Designing a minibinder against the thiol-disulfide oxidoreductase ResA

An arginine on a helix, beside a strand of small and branched side chains, marks this site on ResA from Alteromonadaceae.

Target: MIFISSLAHAAEPDAPTKAKLKMAPQWSLFDAQGNEVKSSDFKGKPLVIHFWATWCPYCKKLQPGLDKLYKKYQAQGLQMIAISSLEEEDAKPQEELTARGISFKTLINGDKVGMEKFFVSGTPTTFFINAQGQVVVATRLSDPNDPRLEQVVKSLLPN

Starting binder, 63 residues: QVGVSNDNFILIDERERIDDDGNIVVVREFVAKKDGAIFILPHYKGTTTVQEALEFLDELFKP

The binder lays its third strand along target A138 to R140 and brings its helix up to that arginine, R148. All structures and outcomes here are computed predictions, untested by experiment. Each step mutates the reference, the best binder so far, and is compared with it.

Step 1. Would E52R make the binder better? Probably not; it looks worse. The helix glutamate only grazes target T17, and with arginine the model cannot place the binder reliably. The charge reversal may be unwelcome near the target's lysines, but so faint a contact explains little.

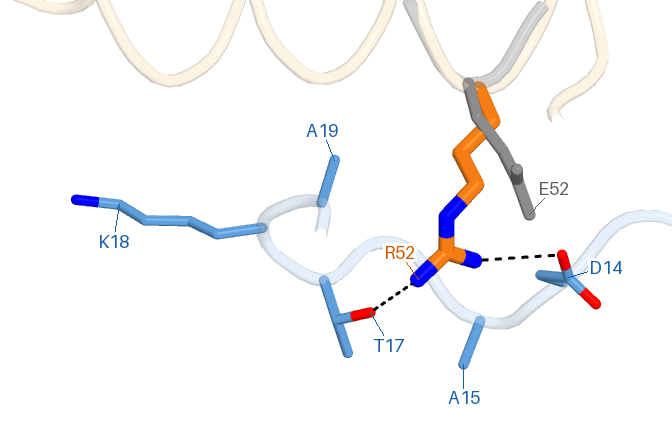
E52R near target T17, K18 and A19, with the old side chain gray, the new one orange and target residues blue. The close-ups each come from a single predicted structure, whose polar contacts are dashed; the text counts only contacts that most of the models share.

Step 2. If we introduce F61R, should we expect improvement? No, expect a steep decline. At the end of the binder's helix, phenylalanine rests against target R148, Q151 and V152. The mutant has no dependable pose, plausibly because it trades a nonpolar ring for a positive charge beside R148.

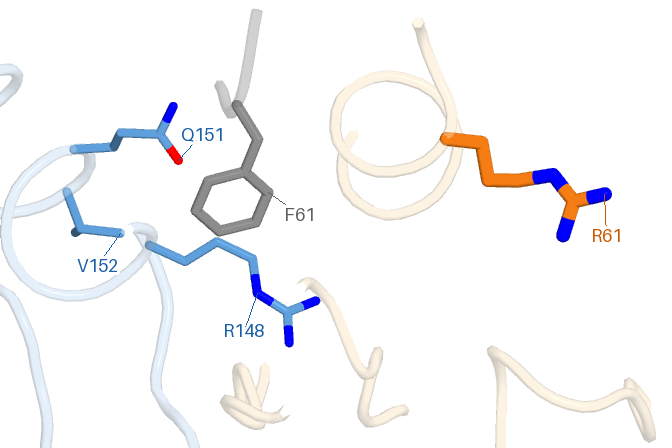
F61R overlaid on the earlier pose, with target R148, Q151 and V152.

Step 3. Does I40M give the target a stronger partner than the reference? No, a weaker one is predicted. Binder I40, on the third strand, touches target A138 and pairs with its backbone. Methionine leaves the placement uncertain; perhaps isoleucine's branching near the backbone helps keep the strand extended.

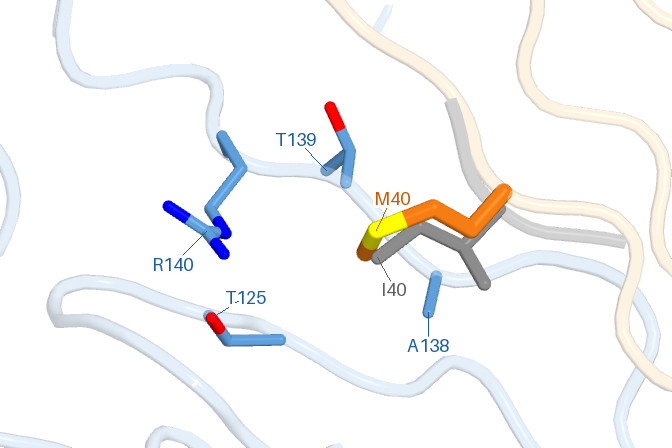
I40M beside target T125, A138 and R140.

Step 4. What's the verdict on L60V? Unfavourable, with weaker predicted binding. The helix leucine reaches target V136, V137 and V152, while the mutant finds no clear docking position. Valine is shorter and less suited to helices, so it may fill this nonpolar patch poorly.

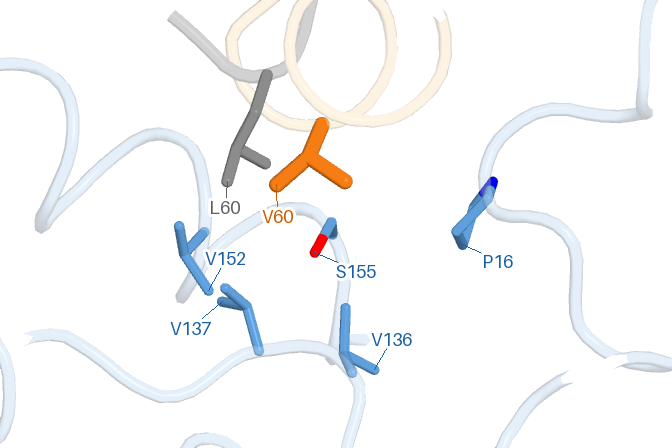
L60V facing target V136, V137 and V152.

Step 5. Would H43L likely compromise the binder's hold? Unlikely; the hold probably stays the same. The third-strand histidine touches target A19 and hydrogen-bonds to the K20 backbone. Leucine merely brushes target K20 to K22, but binder Y44 gains a backbone bond to K20, which may compensate. The reference keeps H43.

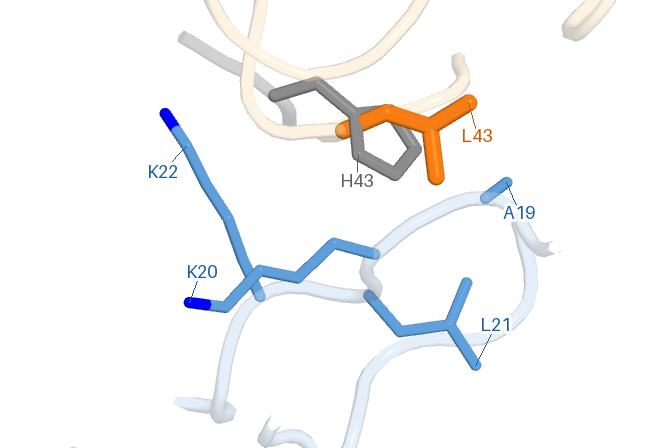
H43L alongside target A19, K20, L21 and K22.

Step 6. How would binding shift with F56W? It would likely weaken. The helix phenylalanine nestles against target L21 and V136. With tryptophan the pose becomes doubtful, suggesting too little room for a double ring.

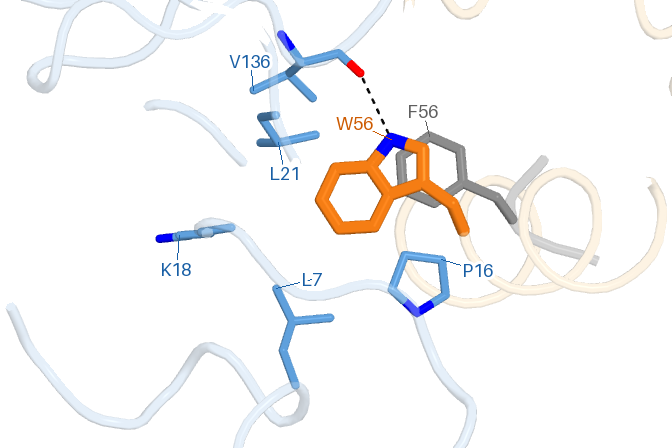
F56W with target P16, L21 and V136.

Step 7. Would D35W+E59T+F61Y make the binder better? Probably, yes, and by a wide margin. In a binder loop, W35 lies against target R148, replacing a backbone hydrogen bond with a broad ring suited to arginine's flat end. On the helix, T59 skims target A15, where glutamate had no steady contact, and Y61 keeps target R148 and V152 but loses Q151.

The pose also shifts. Binder E29 forms a salt bridge with target R140, binder V25 meets target K22, and binder Y44 bonds to the target's M23 backbone, while binder L60 leaves target V152. No single mutation can be credited, and all three enter the reference.

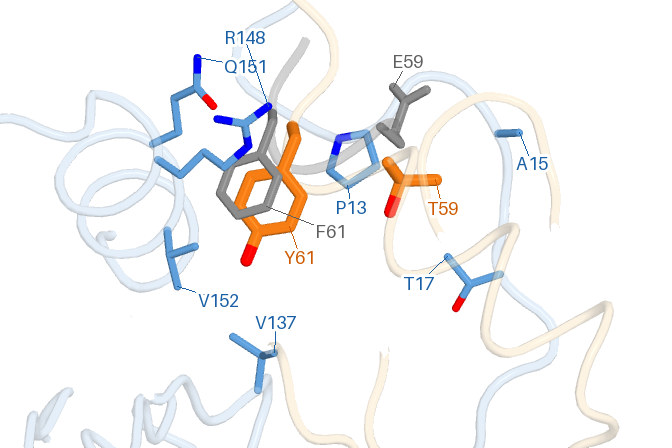
F61Y and E59T with target A15, R148, Q151 and V152.

Step 8. Should we expect improvement from K34W+I40L+L60H? No, expect a sharp decline. In the reference, binder loop residue K34 hardly reaches target R148, I40 contacts target A138 and R140, and L60 covers target V136 and V137. The mutant cannot be positioned with confidence. A polar histidine against valines is one suspect, but the three effects cannot be separated.

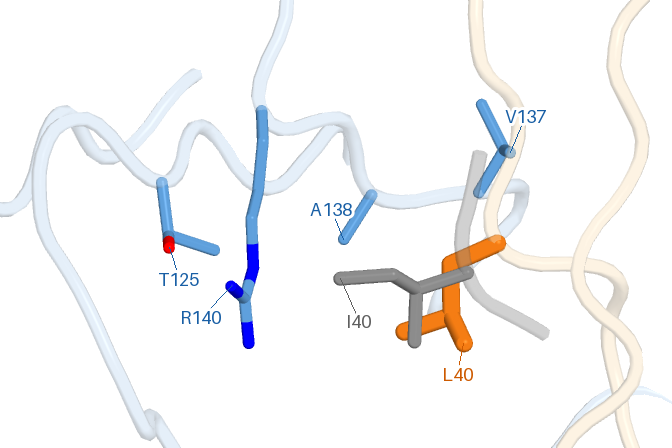
I40L overlaid on the earlier pose, with target V137, A138 and R140.

Step 9. Does E29G+F39R+Y44S give the target a stronger partner? No, a much weaker one is predicted. These strand mutations remove the glutamate paired with target R140, the ring against target V137, T139 and R148, and the tyrosine against target K22. No reliable pose remains, and any of these losses could contribute.

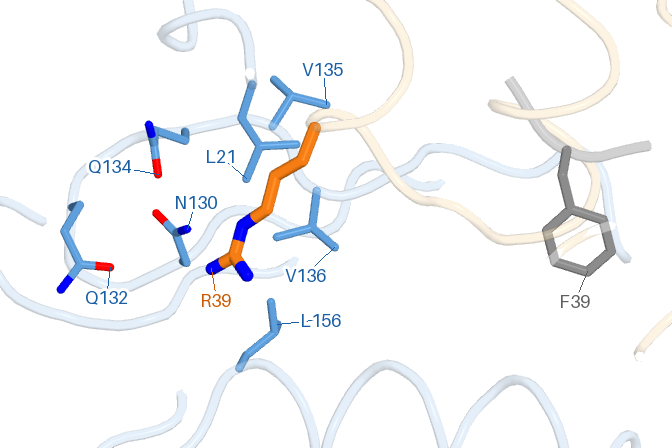
F39R overlaid on the earlier pose, with target L21, V135 and V136.

Step 10. What's the verdict on L41V? Unfavourable: binding is expected to weaken. The third-strand leucine sits against target V137, which the shorter valine scarcely reaches, a likely cause. Elsewhere, binder T47 and E52 engage target K20, while binder T48 loses target A19 and K20, and binder F56 loses A19.

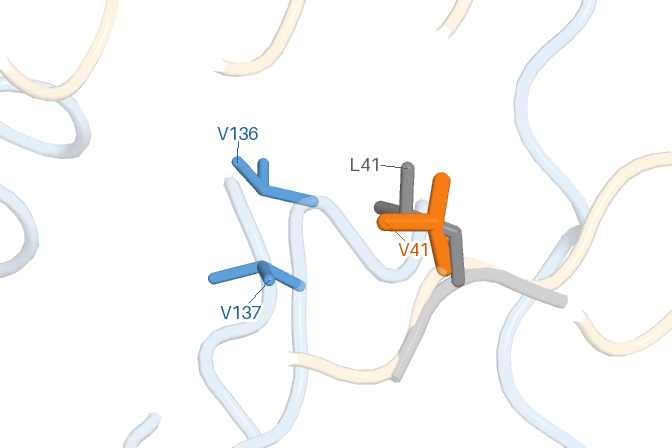
L41V next to target V136 and V137.

Step 11. Would F39L compromise the hold? Yes, it likely would. The third-strand phenylalanine spans target V137, T139 and R148, whereas leucine keeps only T139, so reduced coverage may be responsible. Binder E52 again pairs with target K20, and binder T48 and F56 lose the same contacts as in step 10.

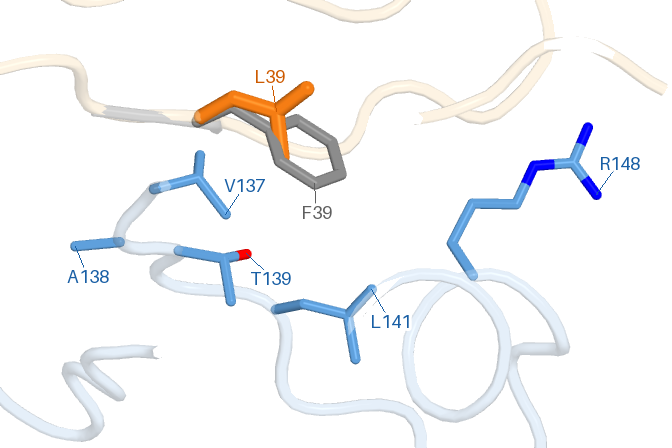
F39L among target V137, T139 and R148.

Step 12. How would binding shift with I38L+T48E+T59E? It would likely weaken greatly. In the reference, binder I38 makes backbone bonds to target T139 and R140, loop residue T48 meets target A19 and K20, and T59 lightly touches target A15. The mutant's placement is unresolved. A less steady strand or the added negative charges could be responsible.

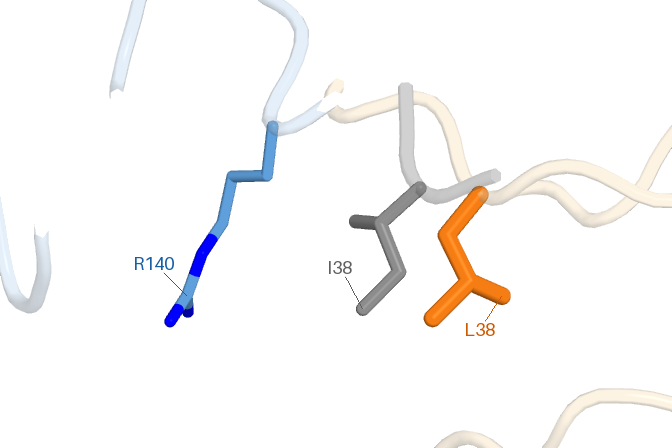
I38L beside target R140.

Step 13. Would A32D make the binder better? Probably, yes. The second-strand alanine has no lasting target contact, but aspartate forms a salt bridge with target R148, the likely source of the gain. Binder T48 and F56 lose the same contacts as in steps 10 and 11, so those losses alone need not hurt. D32 joins the reference.

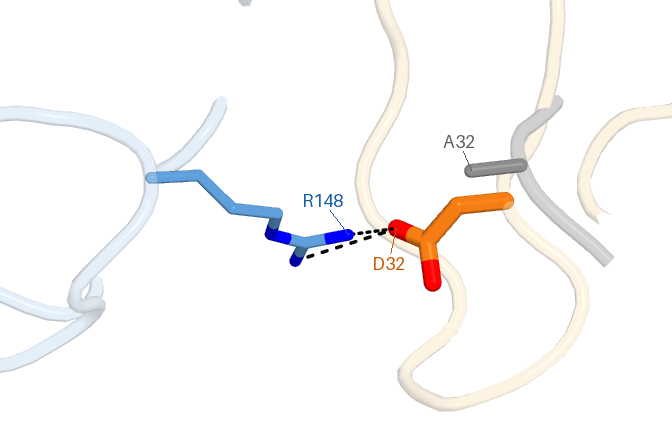
A32D with target R148.

Step 14. If we introduce F39L with D32 present, should we expect improvement? No, expect no meaningful change. Leucine again keeps target T139 and gives up V137 and R148. Binder W35 gains target P147, while binder I38 loses its bond to target T139. Perhaps D32's hold on target R148 makes the ring less necessary than in step 11. The reference keeps F39.

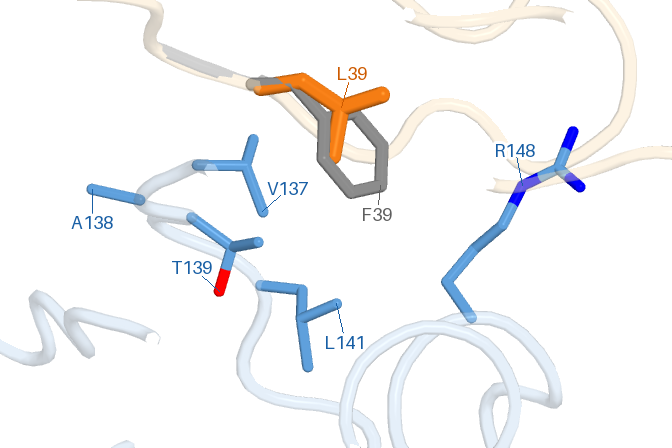
F39L with target V137, T139, L141 and R148.

Step 15. Does Y61F give the target a stronger partner? Yes, a stronger one is predicted. Without the hydroxyl, the ring regains target Q151 alongside R148 and V152, although binder W35 leaves R148. The plainer ring seems to fit better, suggesting that step 7's gain came from its other mutations. F61 returns to the reference.

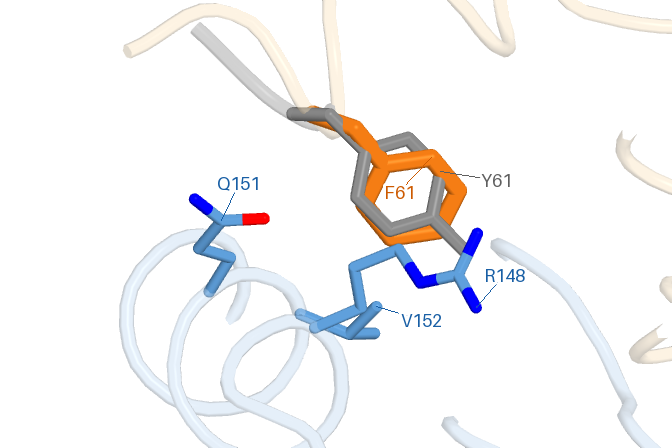
Y61F against target R148, Q151 and V152.

Step 16. What's the verdict on A37V? Neutral, with predicted binding about the same. Alanine and valine both touch target L141 from the binder's third strand, and the extra bulk finds no new partner. The reference keeps A37.

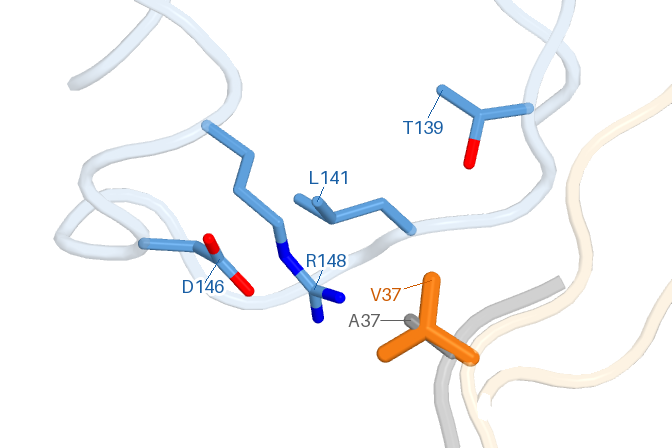
A37V near target T139 and L141.

The best design is the one from step 15, carrying A32D+D35W+E59T. It has a confidently modelled interface and is predicted to bind far better than the start.

Final binder: QVGVSNDNFILIDERERIDDDGNIVVVREFVDKKWGAIFILPHYKGTTTVQEALEFLDTLFKP

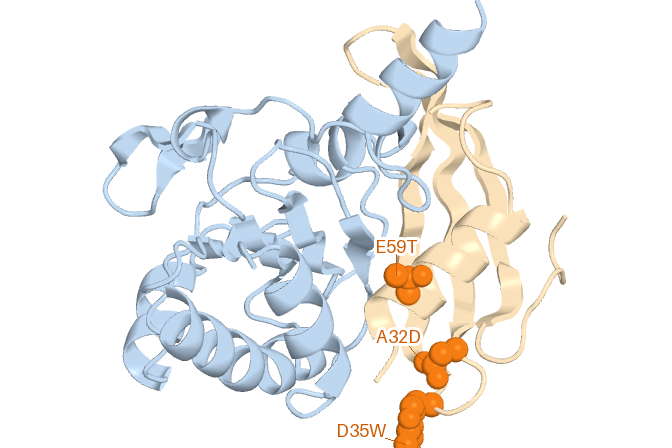
The whole final complex, with the target pale blue, the binder pale orange and side chains that differ from the start as orange spheres.

What does this target want? The predictions favour a binder strand, I38 to I40, paired with target A138 to R140, with isoleucine preferred to methionine at binder position 40. For the nonpolar surface of target L21, V136, V137 and V152, they favour leucine at binder positions 41 and 60 and phenylalanine at 56 and 61. Phenylalanine also suits position 39, though leucine does about as well once D32 is present.

Acidic binder residues complement the target's positive charges: D32 with R148, E29 with R140, and D20 with K117, though only D32 is tested alone. Binder W35 and T59 are supported only in combination, and positions 37 and 43 tolerate the nonpolar substitutions tried. The predictions argue against shortening either leucine to valine, enlarging binder F56 to tryptophan, or placing arginine at binder position 52 or, especially, 61.